Substitutions in a minibinder against a YCII-related domain-containing protein

The target was a YCII-related domain-containing protein from the Terrabacteria group, possibly a single domain of the full protein. Its site comprised a helix, several strands and the adjoining loops.

Target sequence: MKFLISVIDDLSNSGTPAEMEAINAFNDGLRNNGQWIFAWGLQAPETATVIDNRNGANTETGKPLFEAKENFSGLWLIEAADAETAKKLAYDASKACNRKVELRPLH

Starting design, a 66-residue minibinder: SITDEQIIKALRKLAERIKDPNSEVAQAARAILDAADKGEGYLFSLMFFFVMIGGYKKFKKILDEQ

In silico complex, binder last:
Amino acid sequence: MKFLISVIDDLSNSGTPAEMEAINAFNDGLRNNGQWIFAWGLQAPETATVIDNRNGANTETGKPLFEAKENFSGLWLIEAADAETAKKLAYDASKACNRKVELRPLH
Amino acid sequence: SITDEQIIKALRKLAERIKDPNSEVAQAARAILDAADKGEGYLFSLMFFFVMIGGYKKFKKILDEQ
Repeated sequence: MKFLISVIDDLSNSGTPAEMEAINAFNDGLRNNGQWIFAWGLQAPETATVIDNRNGANTETGKPLFEAKENFSGLWLIEAADAETAKKLAYDASKACNRKVELRPLH
Repeated sequence: SITDEQIIKALRKLAERIKDPNSEVAQAARAILDAADKGEGYLFSLMFFFVMIGGYKKFKKILDEQ
């Protein structure tokens, strides 16, 4: 089963070397257990563009979709045997990056 | 305990040792250094990306030499 783990950042702190080490160790664990599919960091939400061209609306907004304190800063796409395993991995991910995460199943 | 100065020094050495200045690791290291100098709040997402592209392992090696 595939799951998206989204990393959430509220700008209350910068990343640290300890977080880099913990994220690296968590990633190695995913790879060693066949649970790694893809992961990447996102640029600042100020670089986001919302495009809406439904029914020829031709709308483009140079800001994140929601004006919120919390924004997405990164993601993991994981393979896990079941939702219970994925939830445990999400707890580990949240601890490693010292940030809130959202766990969402893929079809 | 590792200081901010030691981290910055290791990132500068990493960026200098990479022969291709356009490599993703070299560019990410310089971007982290620039963001840190400016006090920008999105440094985490750069560090997260840096880890994902294998930059942390190279950085850690240099940091341990210091």

All structures and outcomes were computational predictions, and none came from an assay. Each variant was made from, and compared with, the best design up to that point, termed the baseline.

Trial 1. With glutamine in place of Ile53, affinity was estimated to be far higher than that of the starting design. Both side chains, on binder helix 3, lay against target Trp40. Binder Glu24 now also reached Trp40, while binder Tyr42 left target Leu11, Ala44 and Pro45 and formed a backbone hydrogen bond to Ser14. A polar amide may suit this position better than a branched hydrocarbon, although the shifts elsewhere could also have contributed. Gln53 was carried forward.

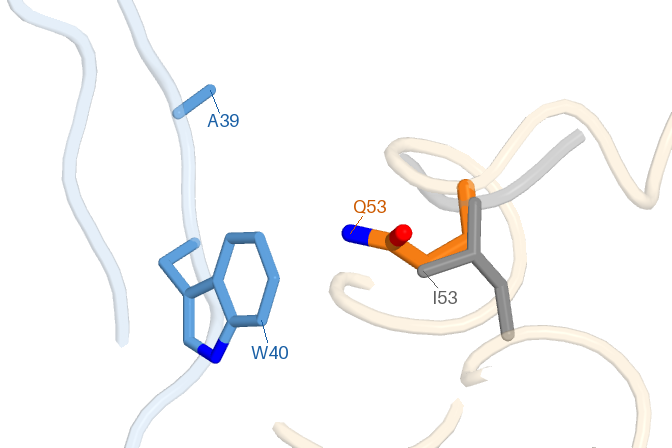
Glutamine in place of Ile53 near target Ala39 and Trp40, with the old side chain gray, the new one orange and target residues blue. Each close-up shows one of several predicted models, with close polar atoms joined by dashes; only those that persist from model to model count as bonds in the text.

Trial 2. With glutamine in place of Phe44 and asparagine in place of Met52, the binder was predicted to underperform the baseline by a wide margin. From helix 3, Phe44 had touched target Val7, Ser14, Ile23, Cys97 and Arg99, and Met52 had touched Asn27, Trp36, Ala39 and Trp76. The variant could not be placed reliably. Loss of nonpolar packing was a possible cause, but neither substitution was isolated.

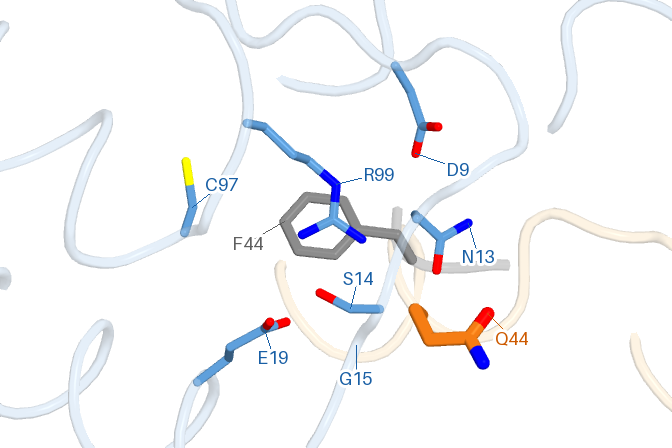
Glutamine in place of Phe44, with target Ser14, Cys97 and Arg99.

Trial 3. Per the model, lysine in place of Tyr56 probably lowered affinity sharply. The tyrosine, on helix 4, had rested against Met20, Glu21 and Asn24 of the target helix, and no dependable binding mode emerged without it. A flexible, charged chain presumably could not replace the ring's broad packing surface, even near an acidic residue.

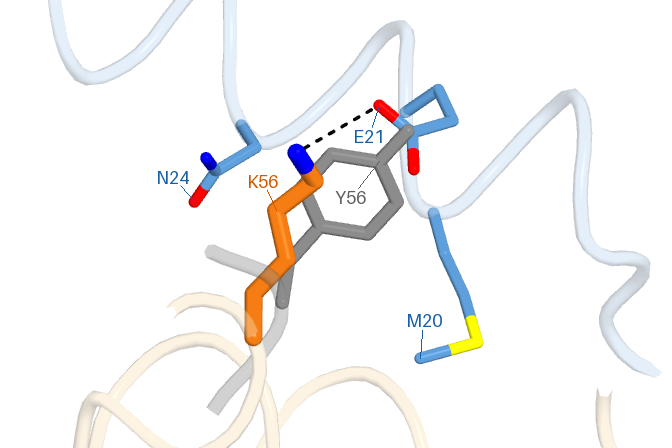
Lysine in place of Tyr56, with target Met20, Glu21 and Asn24.

Trial 4. Versus the baseline, the variant with phenylalanine in place of both Ile7 and Gln53 was predicted to be much the weaker binder. Ile7, on helix 1, had contacted target Pro17, and Gln53 had contacted target Trp40. Either ring may have been too bulky, but the complex was too uncertain to show this.

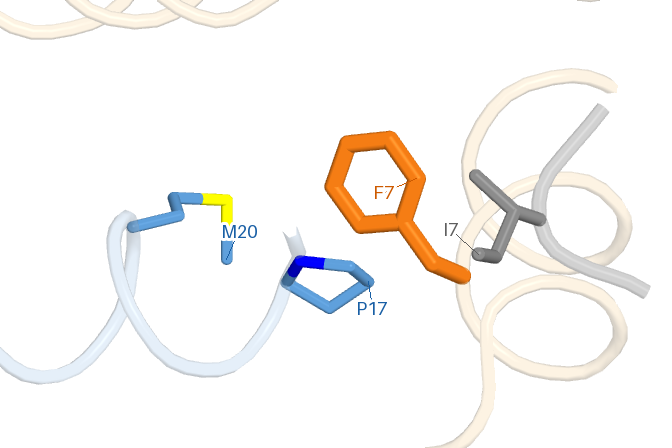
Phenylalanine in place of Ile7, with target Pro17 and Met20.

Trial 5. Carrying histidine in place of Met52, the binder was expected to bind far worse than the baseline. Its position on the target became uncertain. Methionine had reached among target Asn27, Trp36, Ala39 and Trp76, a largely nonpolar setting that may accommodate a rigid, polar ring poorly.

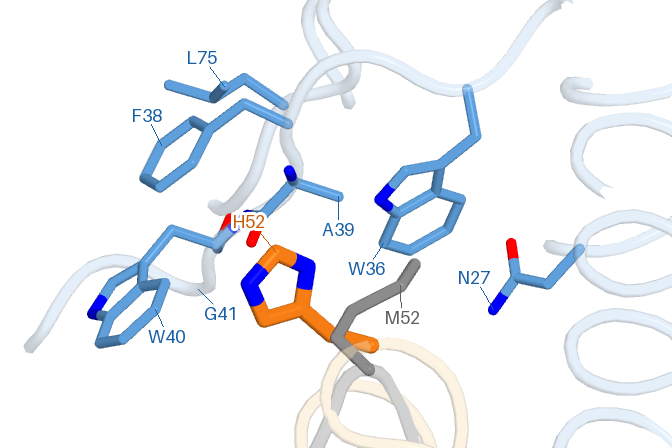
Histidine in place of Met52, superimposed on the baseline pose, with target Asn27, Trp36 and Ala39.

Trial 6. With leucine in place of Met47 and phenylalanine in place of Val51, the binder plausibly bound far worse, as modelled. Both helix 3 residues had met target Met20, and Val51 had also met Ile23 and Asn24. Crowding against the target helix was conceivable, though no trustworthy arrangement was obtained.

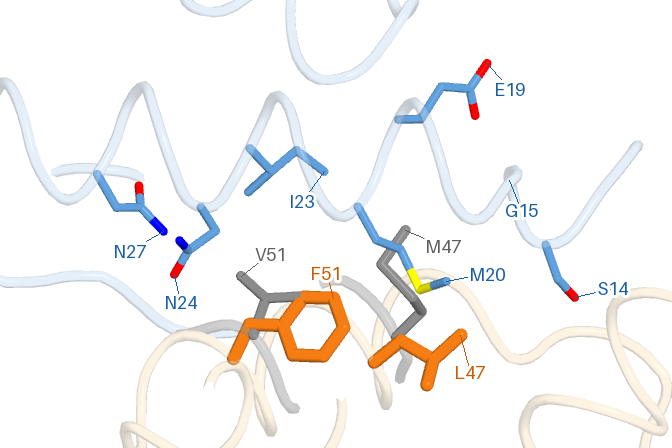
Leucine in place of Met47 and phenylalanine in place of Val51, with target Met20, Ile23 and Asn24.

Trial 7. With lysine in place of Glu24 and tyrosine in place of Phe44, affinity was estimated to be far below that of the baseline. Lys24, on helix 2, kept the contact with target Trp40. Tyr44 touched target Ser14, Gly15 and Arg99 but lost Val7, Ile23 and Cys97, suggesting that this nonpolar pocket disfavored a hydroxyl. Binder Tyr42 also lost its hydrogen bond to Ser14. The effect of the charge reversal could not be separated.

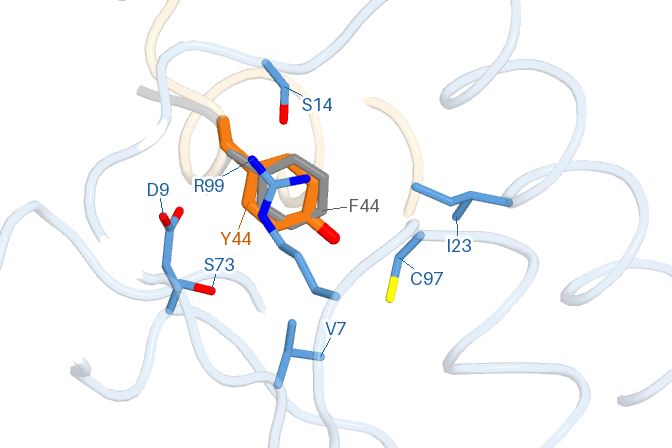
Tyrosine in place of Phe44, with target Val7, Ile23, Cys97 and Arg99.

Trial 8. With leucine in place of Phe44 and isoleucine in place of Phe49, the binder greatly underperformed the baseline in the prediction. Phe44 had occupied the pocket, and Phe49, also on helix 3, had covered target Trp40 and Gly41. No reliable complex resulted, so preserving nonpolar character at both positions was apparently insufficient.

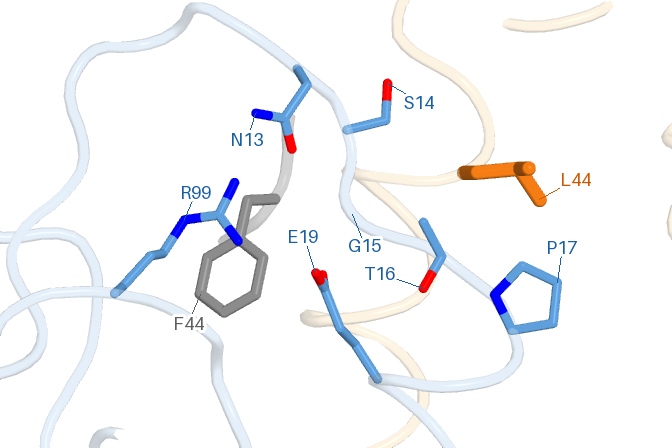
Leucine in place of Phe44, superimposed on the baseline pose, with target Ser14, Gly15 and Arg99.

Trial 9. Per the model, leucine in place of Tyr42 together with asparagine in place of Phe49 probably boosted affinity. In the binder loop, Leu42 exchanged the tyrosine's contacts with target Ser14 for a backbone-to-backbone hydrogen bond with Gly15. Where Phe49 had only packed, Asn49 hydrogen-bonded to target Trp40 and the backbone of Gly41. A short amide may satisfy polar groups on this strand that a phenyl ring cannot. The gain belonged to the pair, and both were carried forward.

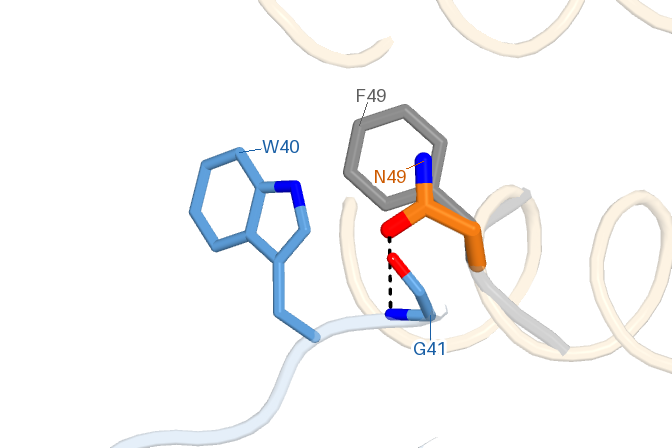
Asparagine in place of Phe49, with target Trp40 and Gly41.

Trial 10. Versus the baseline, the variant with tyrosine in place of Phe48 and asparagine in place of Val51 was computed to be the weaker binder. Tyr48, on helix 3, retained contacts with target Val7, Trp40, Gly41, Gly74, Trp76 and Cys97, and added a hydrogen bond to the Leu75 backbone. Asn51 bonded to the target Met20 backbone but lost Asn24. The new bonds may not have repaid the cost of removing polar groups from water.

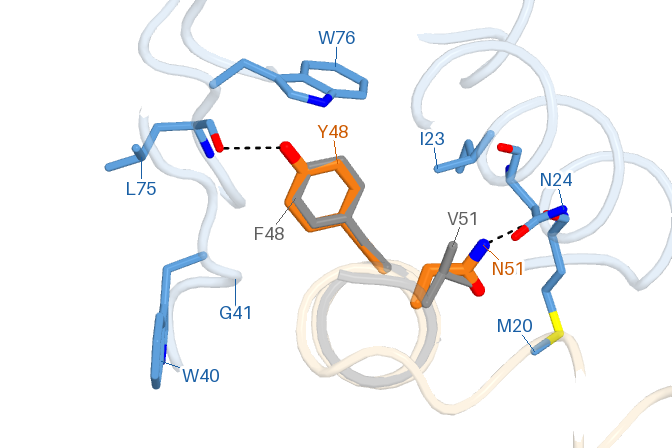
Tyrosine in place of Phe48 and asparagine in place of Val51, with target Met20, Asn24, Leu75 and Trp76.

Trial 11. Carrying asparagine in place of Phe44 and glutamine in place of Met47, the binder was predicted to bind far worse than the baseline. Asn44 gave up target Val7, Ile23 and Cys97 and hydrogen-bonded to the backbone of Asn13 and Gly15, while Gln47 bonded to that of Thr16. Binder Ser45 and Asn49 lost their bonds to target Leu42 and Trp40, respectively. Polar contacts with the loop seemed a poor exchange for filling the pocket.

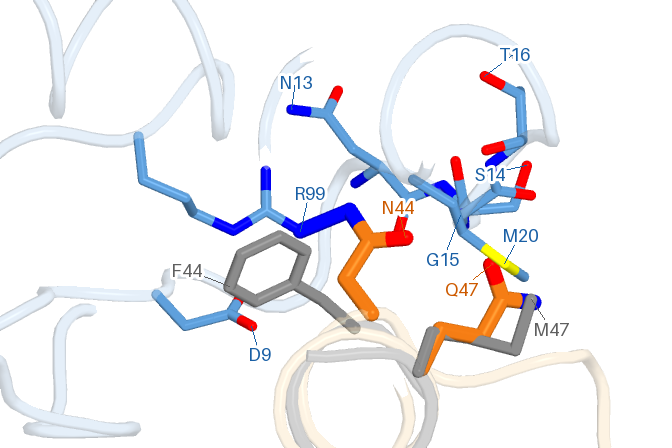
Asparagine in place of Phe44 and glutamine in place of Met47, with target Asn13, Gly15 and Thr16.

Trial 12. With tryptophan in place of Phe44 and tyrosine in place of Gln53, the modelled binder plausibly bound much worse. Trp44 kept the pocket contacts and added target Ser73, and Tyr53 stayed against target Trp40. However, binder Phe48 lost target Val7 and Cys97 while gaining Ile23, and binder Glu24 lost Trp40. The larger side chains may have displaced their neighbors.

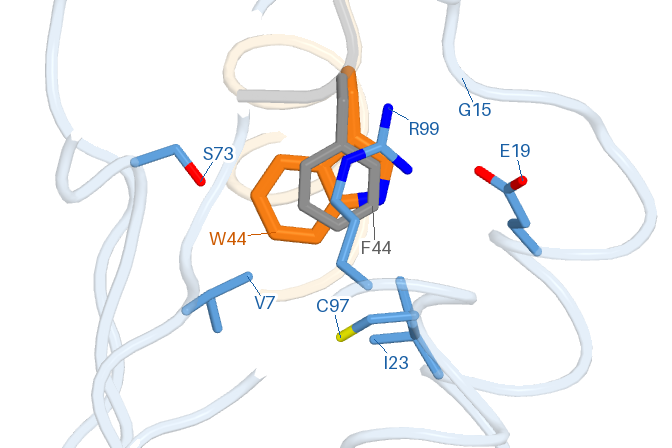
Tryptophan in place of Phe44, with target Val7, Ile23, Ser73 and Cys97.

Trial 13. With tryptophan in place of Glu24 and glutamate in place of Phe44, estimated affinity fell far below that of the baseline. The original residues had engaged target Trp40 and the pocket, respectively, and the variant had no well-defined placement. Burying a carboxylate was probably costly despite nearby target Arg99, although Trp24 may have contributed.

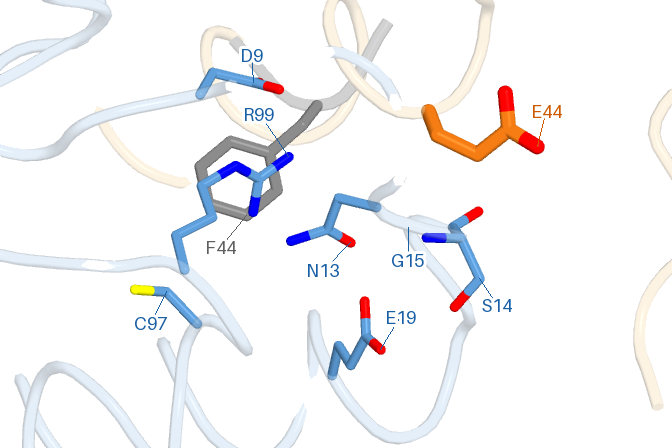
Glutamate in place of Phe44, with target Asp9, Glu19, Cys97 and Arg99.

Trial 14. With tyrosine in place of Phe44 and asparagine in place of Phe59, the binder was expected to underperform the baseline severely. Asn59, on helix 4, did not maintain the contact with target Met20, and binder Leu42 lost its bond to target Gly15. As in trial 7, Tyr44 lost target Val7, Ile23 and Cys97, supporting the inference that the hydroxyl fitted poorly.

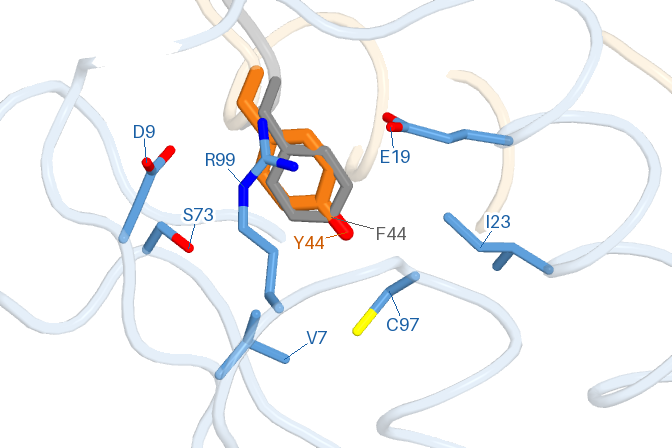
Tyrosine in place of Phe44, with target Val7, Ile23, Cys97 and Arg99.

Trial 15. Per the model, proline in place of Leu43 together with alanine in place of Met52 probably raised affinity. Like the leucine, Pro43 only grazed target Gly15, but it may have stiffened the loop entering helix 3. Ala52 kept target Ala39, relinquished Asn27, Trp36 and Trp76, and hydrogen-bonded through its backbone to Arg31. Binder Met47 and Phe48 gained target Glu19 and Leu75, respectively, perhaps because a small side chain let the helix settle closer. Neither substitution was tested alone, and both were carried forward.

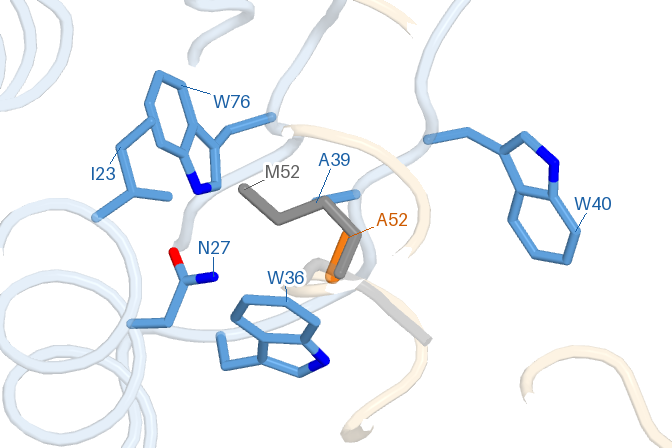
Alanine in place of Met52, with target Asn27, Trp36, Ala39 and Trp76.

Trial 16. Versus the baseline, the variant with phenylalanine in place of Val51 was predicted to be a far weaker binder. Valine had fitted against target Met20, Ile23 and Asn24, whereas the ring reached only Met20. Binder Ile7 lost target Pro17, and binder Leu42 and Phe44 lost packing against Gly15. The added bulk probably shifted the binder, and might also have accounted for trial 6.

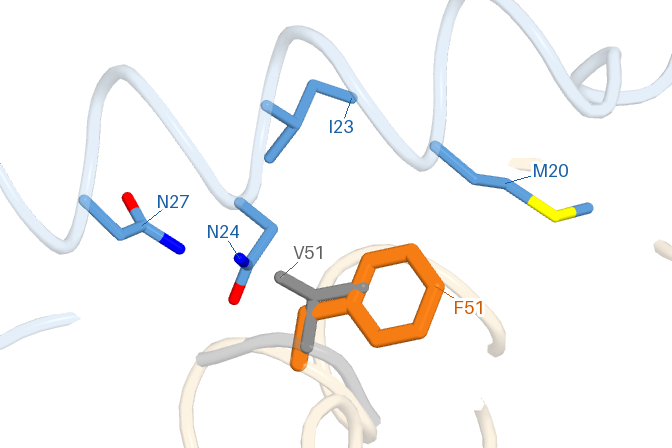
Phenylalanine in place of Val51, with target Met20, Ile23 and Asn24.

Trial 17. Carrying leucine in place of Val51 and histidine in place of Tyr56, the binder was computed to bind worse than the baseline. Leu51 lost target Asn24 and took over the backbone bond to Arg31 from binder Ala52. His56 hydrogen-bonded to target Glu21 and Asn24 but lost Met20, and binder Gln53 lost a bond to the target Ala39 backbone. Poorer packing may have outweighed the new bonds, with either substitution potentially responsible.

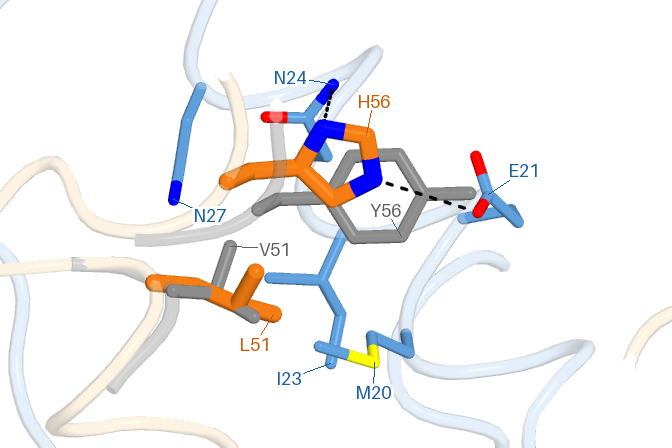
Leucine in place of Val51 and histidine in place of Tyr56, with target Met20, Glu21 and Asn24.

The best design overall was that of trial 15, which carried Leu42, Pro43, Asn49, Ala52 and Gln53 and was predicted to bind far better than the starting design.

Final sequence: SITDEQIIKALRKLAERIKDPNSEVAQAARAILDAADKGEGLPFSLMFNFVAQGGYKKFKKILDEQ

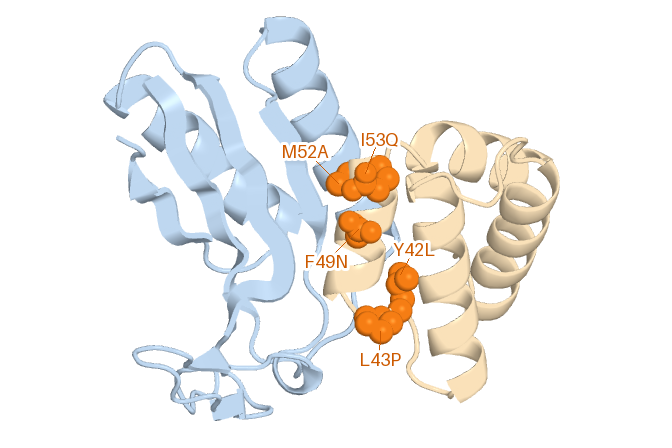
The final complex, with the target pale blue, the binder pale orange and side chains differing from the start as orange spheres.

The predictions favored an interface centered on binder helix 3, with Phe44 in the pocket formed by target Val7, Ile23 and Cys97, and Phe48 against the strands bearing Trp40 and Trp76. Every replacement of Phe44 fared far worse, although each came with a second substitution. Along the target helix, they favored a compact valine at binder position 51 and tyrosine at 56, with Met47 and Phe59 also covering target Met20, and Lys57 forming a salt bridge with target Asp28.

Around this core, the preferred designs had glutamine at 53 and, as parts of paired substitutions, asparagine at 49, alanine at 52, and leucine and proline at 42 and 43. Amides thus appeared useful beside target Trp40, where they could bond to the strand backbone. The predictions argued against phenylalanine at binder position 51, histidine at 52 and lysine at 56, and, less directly, against aromatic rings at 53 and polar groups at 44, 48 or 51, even when those groups added hydrogen bonds.